# Substitutions in a minibinder against an Algoriphagus receiver domain

The target is a response regulator receiver domain-containing protein from Algoriphagus, possibly just one domain of it.

Target sequence: MLEVTCFLIDDDLDDRESFEIGLKKVPIPIKYSSAQNGLEALDFLSSLNDKPQFIFLDLNMPILSGKECLPQIRQLAGYEKVPVIIYSTSSYKADIEDCQRLGATHFFTKAHSIKTLTETLTQLLSGEKLPFVLNSTNQ

Starting minibinder: GMRFFFALVGNTLYAEGRDEDSPEPVYETIDLSSIDPAVLDKARRDRAFLRELADSLGVEEALRRAAQ

Computed backbone of the complex, before any changes:
């Protein structure tokens, strides 16, 4: 019924905490969970009957990077069309192009403020049509 | 108990063991280039099969030894 299910894959505790704070300010009912690396994430995602409606994926993770994890997610049964948003400190053009080619839905450069994070998440989770790259460097 | 997580990327098996009684996980990477390519192709597509393959190769035992 009404909760938007969001799943974050990010090894940095501070980034996970900031994301959750911003997410809790979105005026939409949200069910949130997270994994601290790609291996844990793949295990969790493969066990779900009801897939998350949005997956947020950091690029710079040890062991299994976001670019390695993304194709693995896309190979899981039922995840071919689930939105996967790259959520990264990178704004490097090659990373953006690589992630789009690998099947990411959007590329969201990590915001400098909770306000910007919440505004972007609100637009995304409400179903607004948005460009592939979500964040500007001026924010 | 120890929980185990796996991913097969190309011919490399990435494995993590996490013991609820220990703050630090253990990791192994295993080169599976000698395994039948058809078996690896299936393991890349089928995570239940991947878990069975990892078990048959003794990866969980290797992770337990690495933890101690």
């Amino acid at each position: 019924m009404l909760e938007v299910t969001c799943f974050l894959i990010d090894d940095d505790l501070d980034d996970r905490e900031s994301f959750e704070i911003g997410l809790k300010k979105v005026p939409i009912p949200i069910k949130y969970s997270s994994a601290q690396n790609g291996l844990e994430a793949l295990d969790f995602l493969s066990s779900l009957n009801d897939k998350p409606q949005f997956i947020f994926l950091d690029l710079n993770m040890p062991i299994l990077s976001g670019k390695e994890c993304l194709p693995q997610i896309r190979q899981l049964a039922g995840y071919e069309k689930v939105p996967v948003i790259i959520y990264s400190t990178s704004s490097y053009k090659a990373d953006i192009e690589d992630c789009q080619r690998l099947g990411a839905t959007h590329f969201f450069t990590k915001a400098h403020s909770i306000k910007t994070l919440t505004e972007t998440l609100t637009q995304l989770l409400s179903g607004e049509k948005l460009p592939f790259v979500l964040n500007s460097t001026n924010q | 108990g120890m929980r185990f997580f796996f991913a097969l990327v190309g011919n490399t098996l990435y494995a993590e063991g996490r013991d609820e009684d220990s703050p630090e996980p253990v990791y192994e990477t295993i080169d599976l280039s000698s395994i039948d390519p058809a078996v690896l192709d299936k393991a890349r597509r089928d995570r239940a099969f991947l878990r069975e393959l990892a078990d048959s190769l003794g990866v969980e035992e290797a992770l337990r030894r690495a933890a101690q």

Every structure and binding outcome here is a computed prediction, and none comes from an experiment.

## Strand 1 and the target's leucines

A7M scores below the starting design, which serves as the parent. On binder strand 1, A7 only grazes target L39, L42, L64 and Q72. Methionine settles against L42, but binder L8 loses its backbone hydrogen bond to target Q72. Binder E16 also loses its hydrogen bond to target N37 and comes near the like-charged target D43. The longer side chain seems to shift the interface.

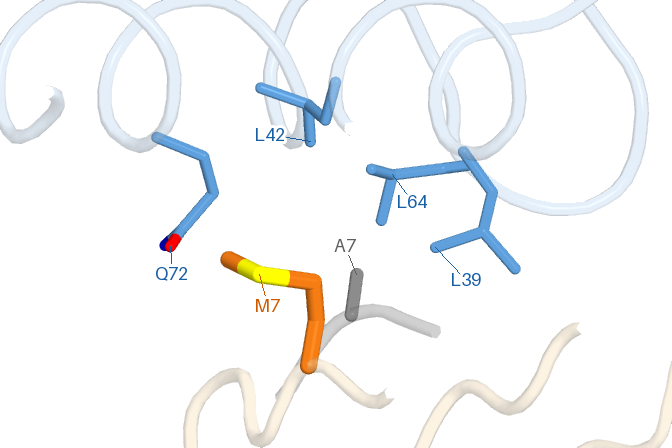
A7M beside target L39, L42, L64 and Q72, with the old side chain gray, the new one orange and target residues blue. Dashes in these pictures mark polar contacts in a single prediction; a bond that most other predictions lack is treated as absent in the text.

A7K is strongly disfavored by the calculation, and the mutant has no reliable bound structure. Lysine would bring both length and charge among the target's leucines. Together, the two mutants suggest that this position suits a small, nonpolar residue.

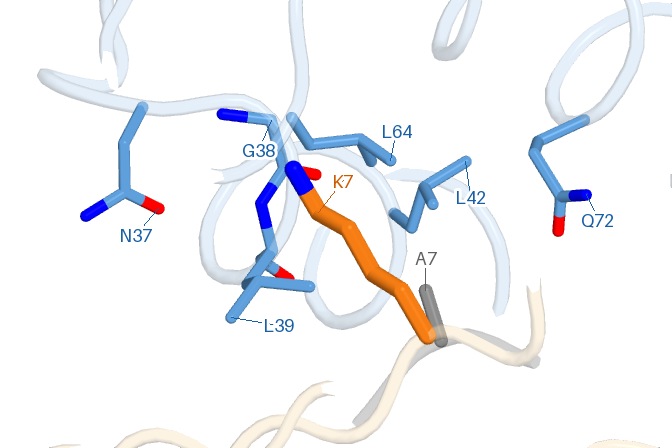
A7K overlaid on the parent's pose, near target L39, L42, L64 and Q72.

## The sheet face and helix 2

With Y14H+R18I+R47L, predicted affinity decreases. In the parent, binder strand 2 rests Y14 on target L39 and I63 and pairs R18 with target E40, while R47 on binder helix 2 lies against target L42 and L76. The mutant shrinks a ring and removes two positive charges. Its placement is uncertain, and no single substitution can be blamed.

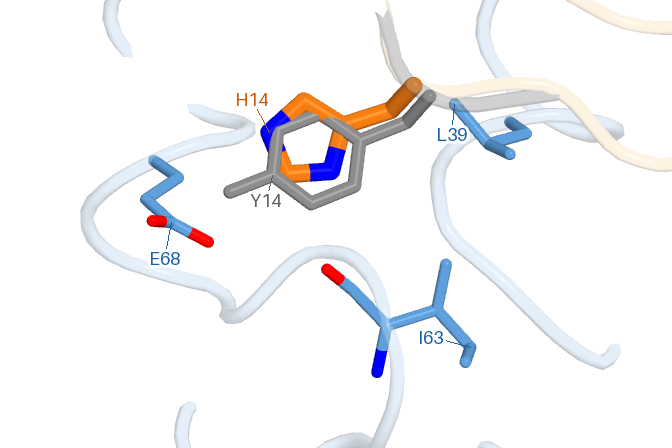
Y14H with target L39, I63 and E68.

The predicted effect of F5M is negative. F5, on binder strand 1, covers target L39, E40 and D43, whereas the methionine mutant cannot be placed with confidence. Both side chains are hydrophobic, so the ring's broad, rigid shape may be what matters.

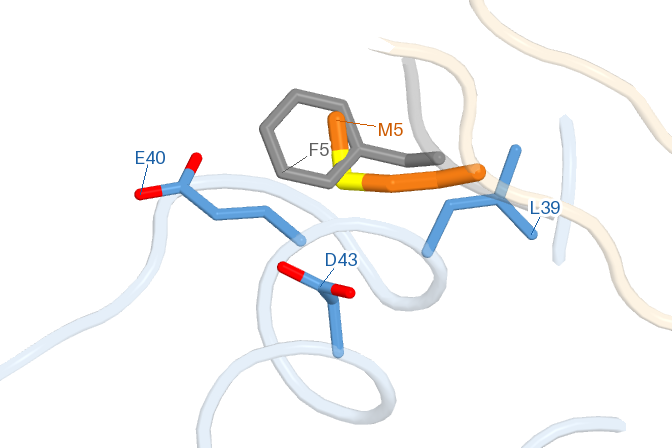
F5M against target L39, E40 and D43.

For E16A, predicted binding is improved. Binder strand 2 gives up the glutamate's hydrogen bond to target N37, and alanine sits against target L39. Hydrogen bonds appear from binder Y14 to target E68 and from the backbone of binder P23 to target Q36. Removing a negative charge near target E40 and D43 plausibly lets the sheet seat better. This mutant becomes the parent.

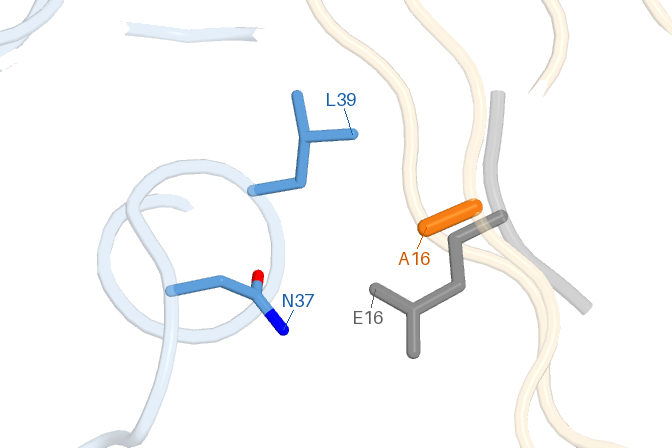
E16A next to target N37 and L39.

R47M scores far below the new parent and yields no dependable pose. Binder R47 now only brushes target L42, D43, S46 and L76, so direct contacts hardly explain the size of the drop. Its positive charge may complement the acidic surface nearby.

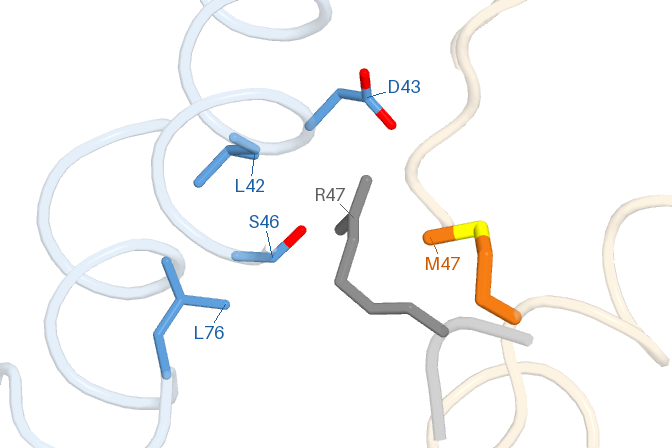
R47M near target L42, D43, S46 and L76.

F6M+R18Y+Y27F sharply reduces predicted binding. Binder F6, on strand 1, has little contact with target L39, but R18 lies along target E40 and forms a salt bridge with it. Y27, on binder strand 3, leans on target P62 and I63. The mutant removes the F6 ring, the R18 charge and the Y27 hydroxyl together, and its uncertain pose cannot separate their effects.

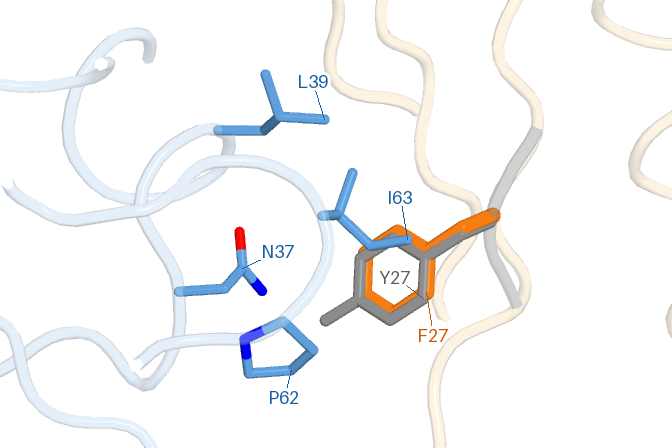
Y27F with target N37, L39, P62 and I63.

For F5K+R18Y+R47S, the predicted effect is strongly negative, with no convincing complex. The binder loses the ring over target L39, the arginine paired with target E40 and the arginine near target L42. Lysine could in principle suit target E40 or D43, but it is a poor stand-in for a ring on a leucine. Any of these changes could contribute.

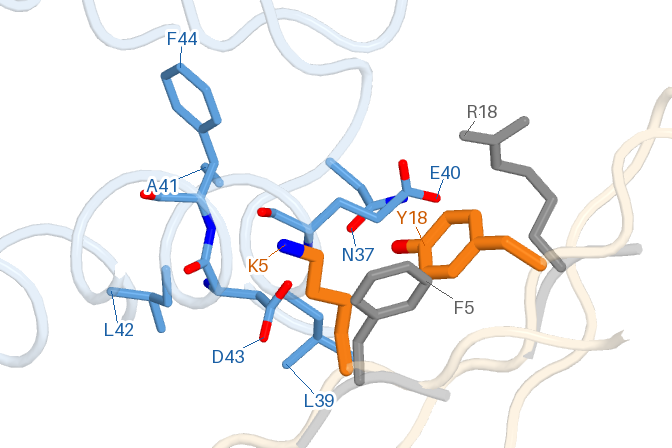
F5K and R18Y superimposed on the parent's pose, near target L39, E40 and D43.

Predicted affinity falls steeply with F6H+R18I+P25S, and the binding geometry is unresolved. Binder F6 only skims target L39, as the loop residue P25 does target Q36 and N37, though both may help shape the binder. Isoleucine cannot keep the R18 salt bridge to target E40, which is one possible cause among several.

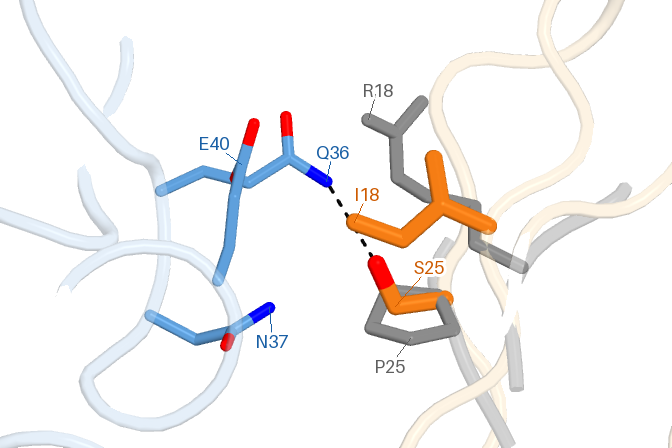
R18I and P25S beside target Q36, N37 and E40.

## The helices and neighboring strands

R51L is heavily disfavored by the calculation. In the parent, R51 on binder helix 2 forms a salt bridge with target D43. Leucine makes no lasting contact, and binder A16 also loses its hold on target L39. As with R47M, the result suggests that positive charge on this helix is useful.

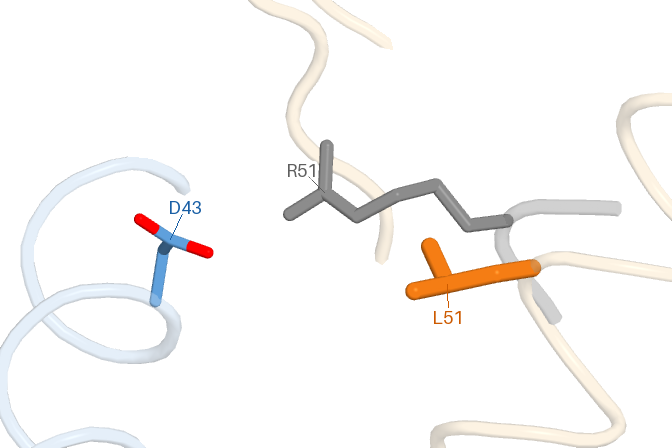
R51L and target D43.

L8V+A16Y+A62E scores well below the parent, without a trustworthy pose. Binder L8 bonds to target Q72 through its backbone, A16 fits against target L39, and A62 on helix 3 has no steady target contact. Tyrosine may crowd the space alanine occupies, but the branched valine or the added negative charge could also be responsible.

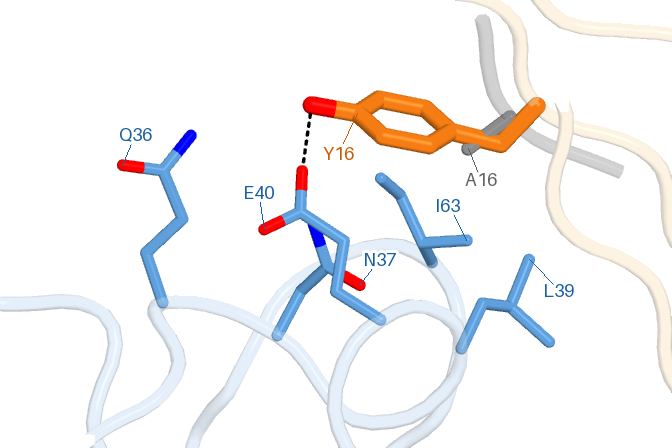
A16Y among target Q36, N37, L39, E40 and I63.

With D55R, predicted affinity increases. Neither aspartate nor arginine at this position on binder helix 2 touches the target consistently, so contacts do not explain the gain. The charge reversal may favor approach to the acidic patch. D55R joins E16A in the parent.

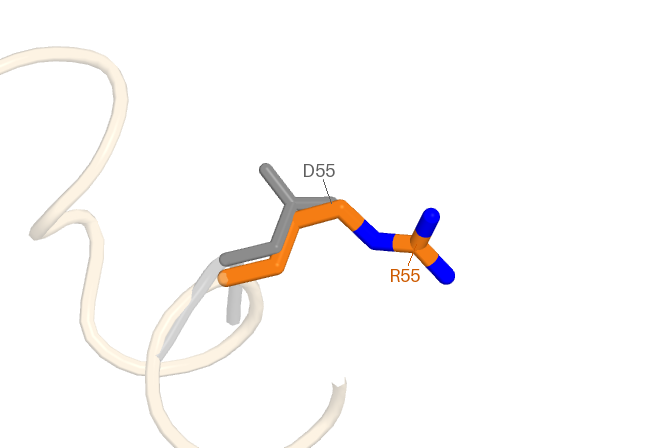
D55R, with no target residue close enough to draw.

## The sheet and the target's loops

R18Q causes a large drop in predicted binding. Glutamine trades the salt bridge with target E40 for a hydrogen bond to target N37, and binder P25 now meets target Q36. Hydrogen bonds disappear between binder L8 and target Q72, binder Y14 and target E68, and binder P23 and target Q36. This single substitution suggests that the R18 charge pair helps hold the whole sheet in position.

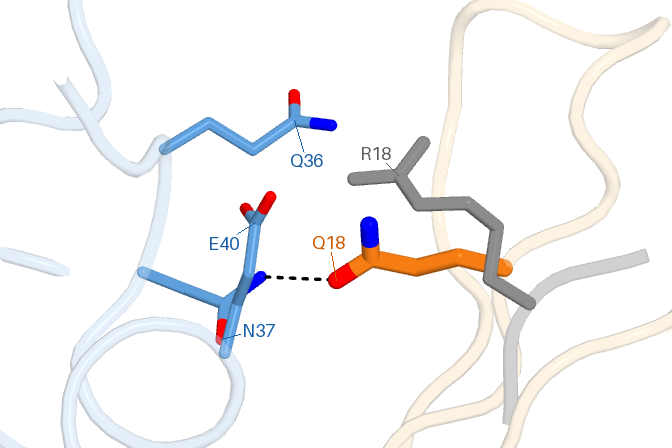
R18Q with target Q36, N37 and E40.

The calculation strongly disfavors F6V+Y14Q+R18Y and settles on no clear pose. Binder Y14 lies across target L39, I63, L64 and E68 and hydrogen-bonds to E68, a surface that glutamine would cover less well. Binder F6 makes only marginal contact with target L39. Because the R18 salt bridge is also removed, the loss cannot be assigned to position 14.

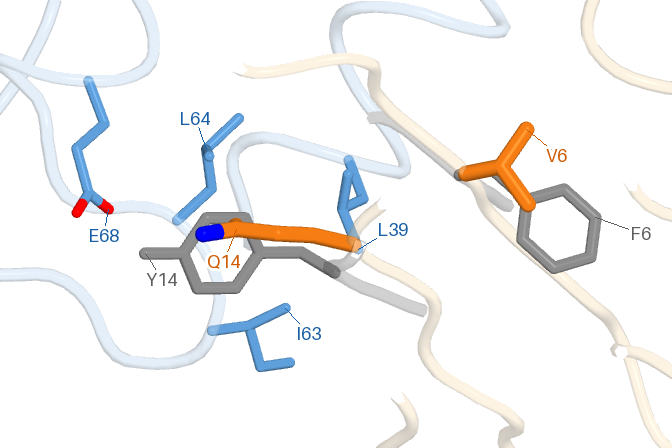
Y14Q and F6V near target L39, I63, L64 and E68.

Y14K+Y27S+A62L has a positive predicted effect. Binder K14 keeps contact with target L39, hydrogen-bonds to the backbone of target I63 and forms a salt bridge with target E68. Lysine appears well matched here, with a hydrocarbon stem for the leucine and a charged tip for the glutamate.

Binder S27 still touches target I63, and binder L62, like the alanine before it, has no steady contact. Binder A7 gains packing on target L64 and V9 on target E68, while A16 slips off target L39. The individual contributions are not separated, and all three substitutions pass into the parent.

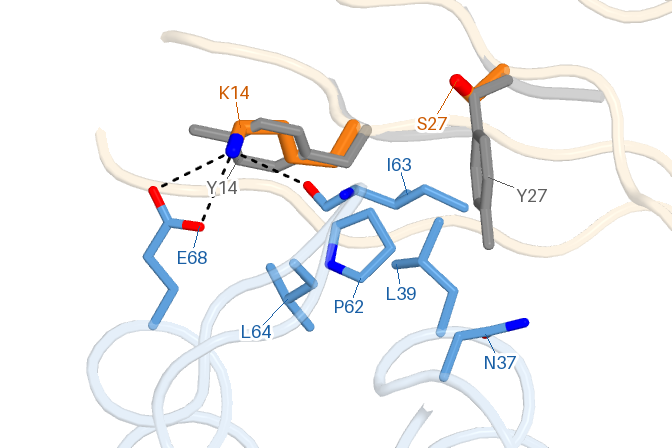
Y14K and Y27S facing target L39, P62, I63, L64 and E68.

With L8F, predicted binding is greatly reduced. The backbone hydrogen bond from this strand 1 position to target Q72 survives, so the contacts offer no explanation. The larger ring might disturb the binder's own packing.

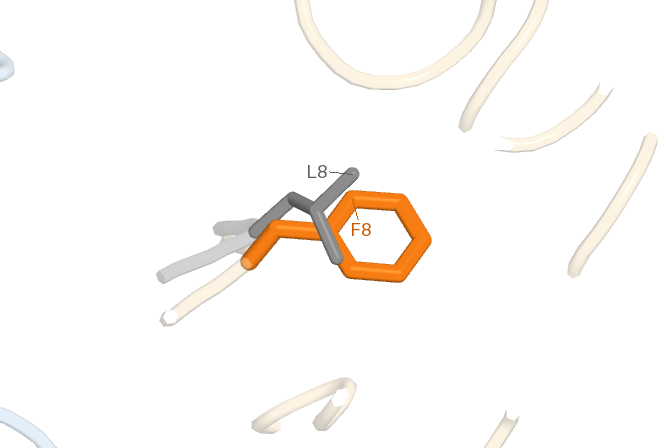
L8F, with no target residue within drawing range.

S27Y scores above the parent. On binder strand 3, serine touches only target I63, whereas the restored tyrosine spreads over target N37, P62 and I63 and hydrogen-bonds to N37. Binder K14 gains packing against target I63, and A16 returns to target L39. The reversion is kept, and it suggests that the earlier gain came from Y14K, A62L or both, despite the serine.

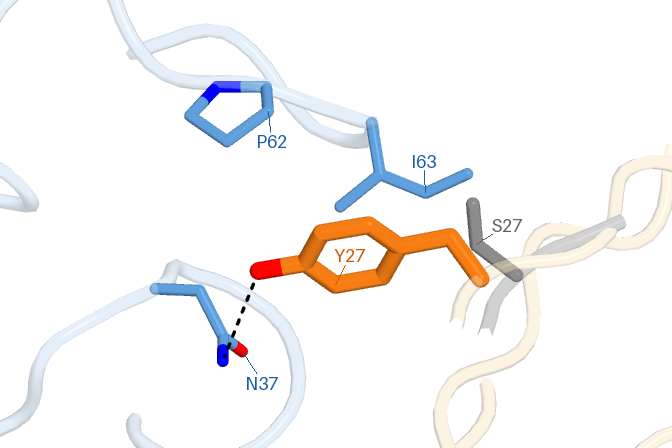
S27Y against target N37, P62 and I63.

## The resulting interface

The best design is E16A+D55R+Y14K+A62L relative to the start. It scores far above the starting design and has a confidently predicted interface.

Final sequence: GMRFFFALVGNTLKAAGRDEDSPEPVYETIDLSSIDPAVLDKARRDRAFLRELARSLGVEELLRRAAQ

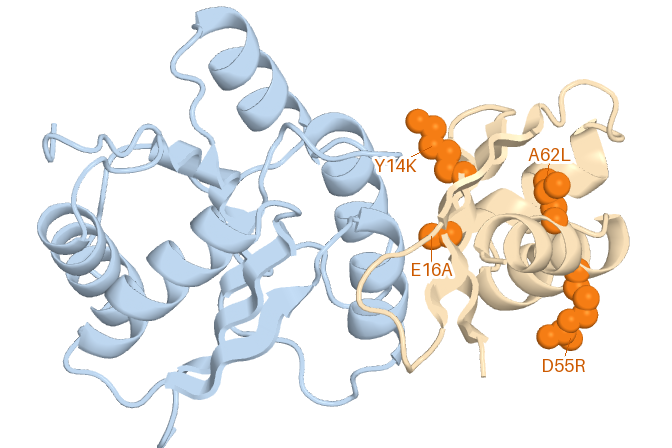
The final complex, with the target pale blue, the binder pale orange and side chains that differ from the start as orange spheres.

The predictions favor a binder that covers the target's hydrophobic L39, I63 and L64 and surrounds them with positive charge. Aromatic rings suit binder position 5, over target L39, and position 27, over target P62 and I63. Alanine suits the close approaches at positions 7 and 16. Leucine is preferred to phenylalanine at binder position 8, whose backbone bonds to target Q72.

The modelled charge pairs are binder R18 with target E40, binder K14 with target E68, and binder R3 with target D43, although R3 is never varied and K14 never tested alone. Arginine is also favored at binder positions 47, 51 and 55, even where direct contact is light or absent.

The calculations argue against long side chains at binder position 7, glutamate at 16, loss of the ring at 5 or 27, and neutral replacements for R18, R47 or R51. A new local contact is not favored when it comes at the cost of hydrogen bonds across the rest of the sheet.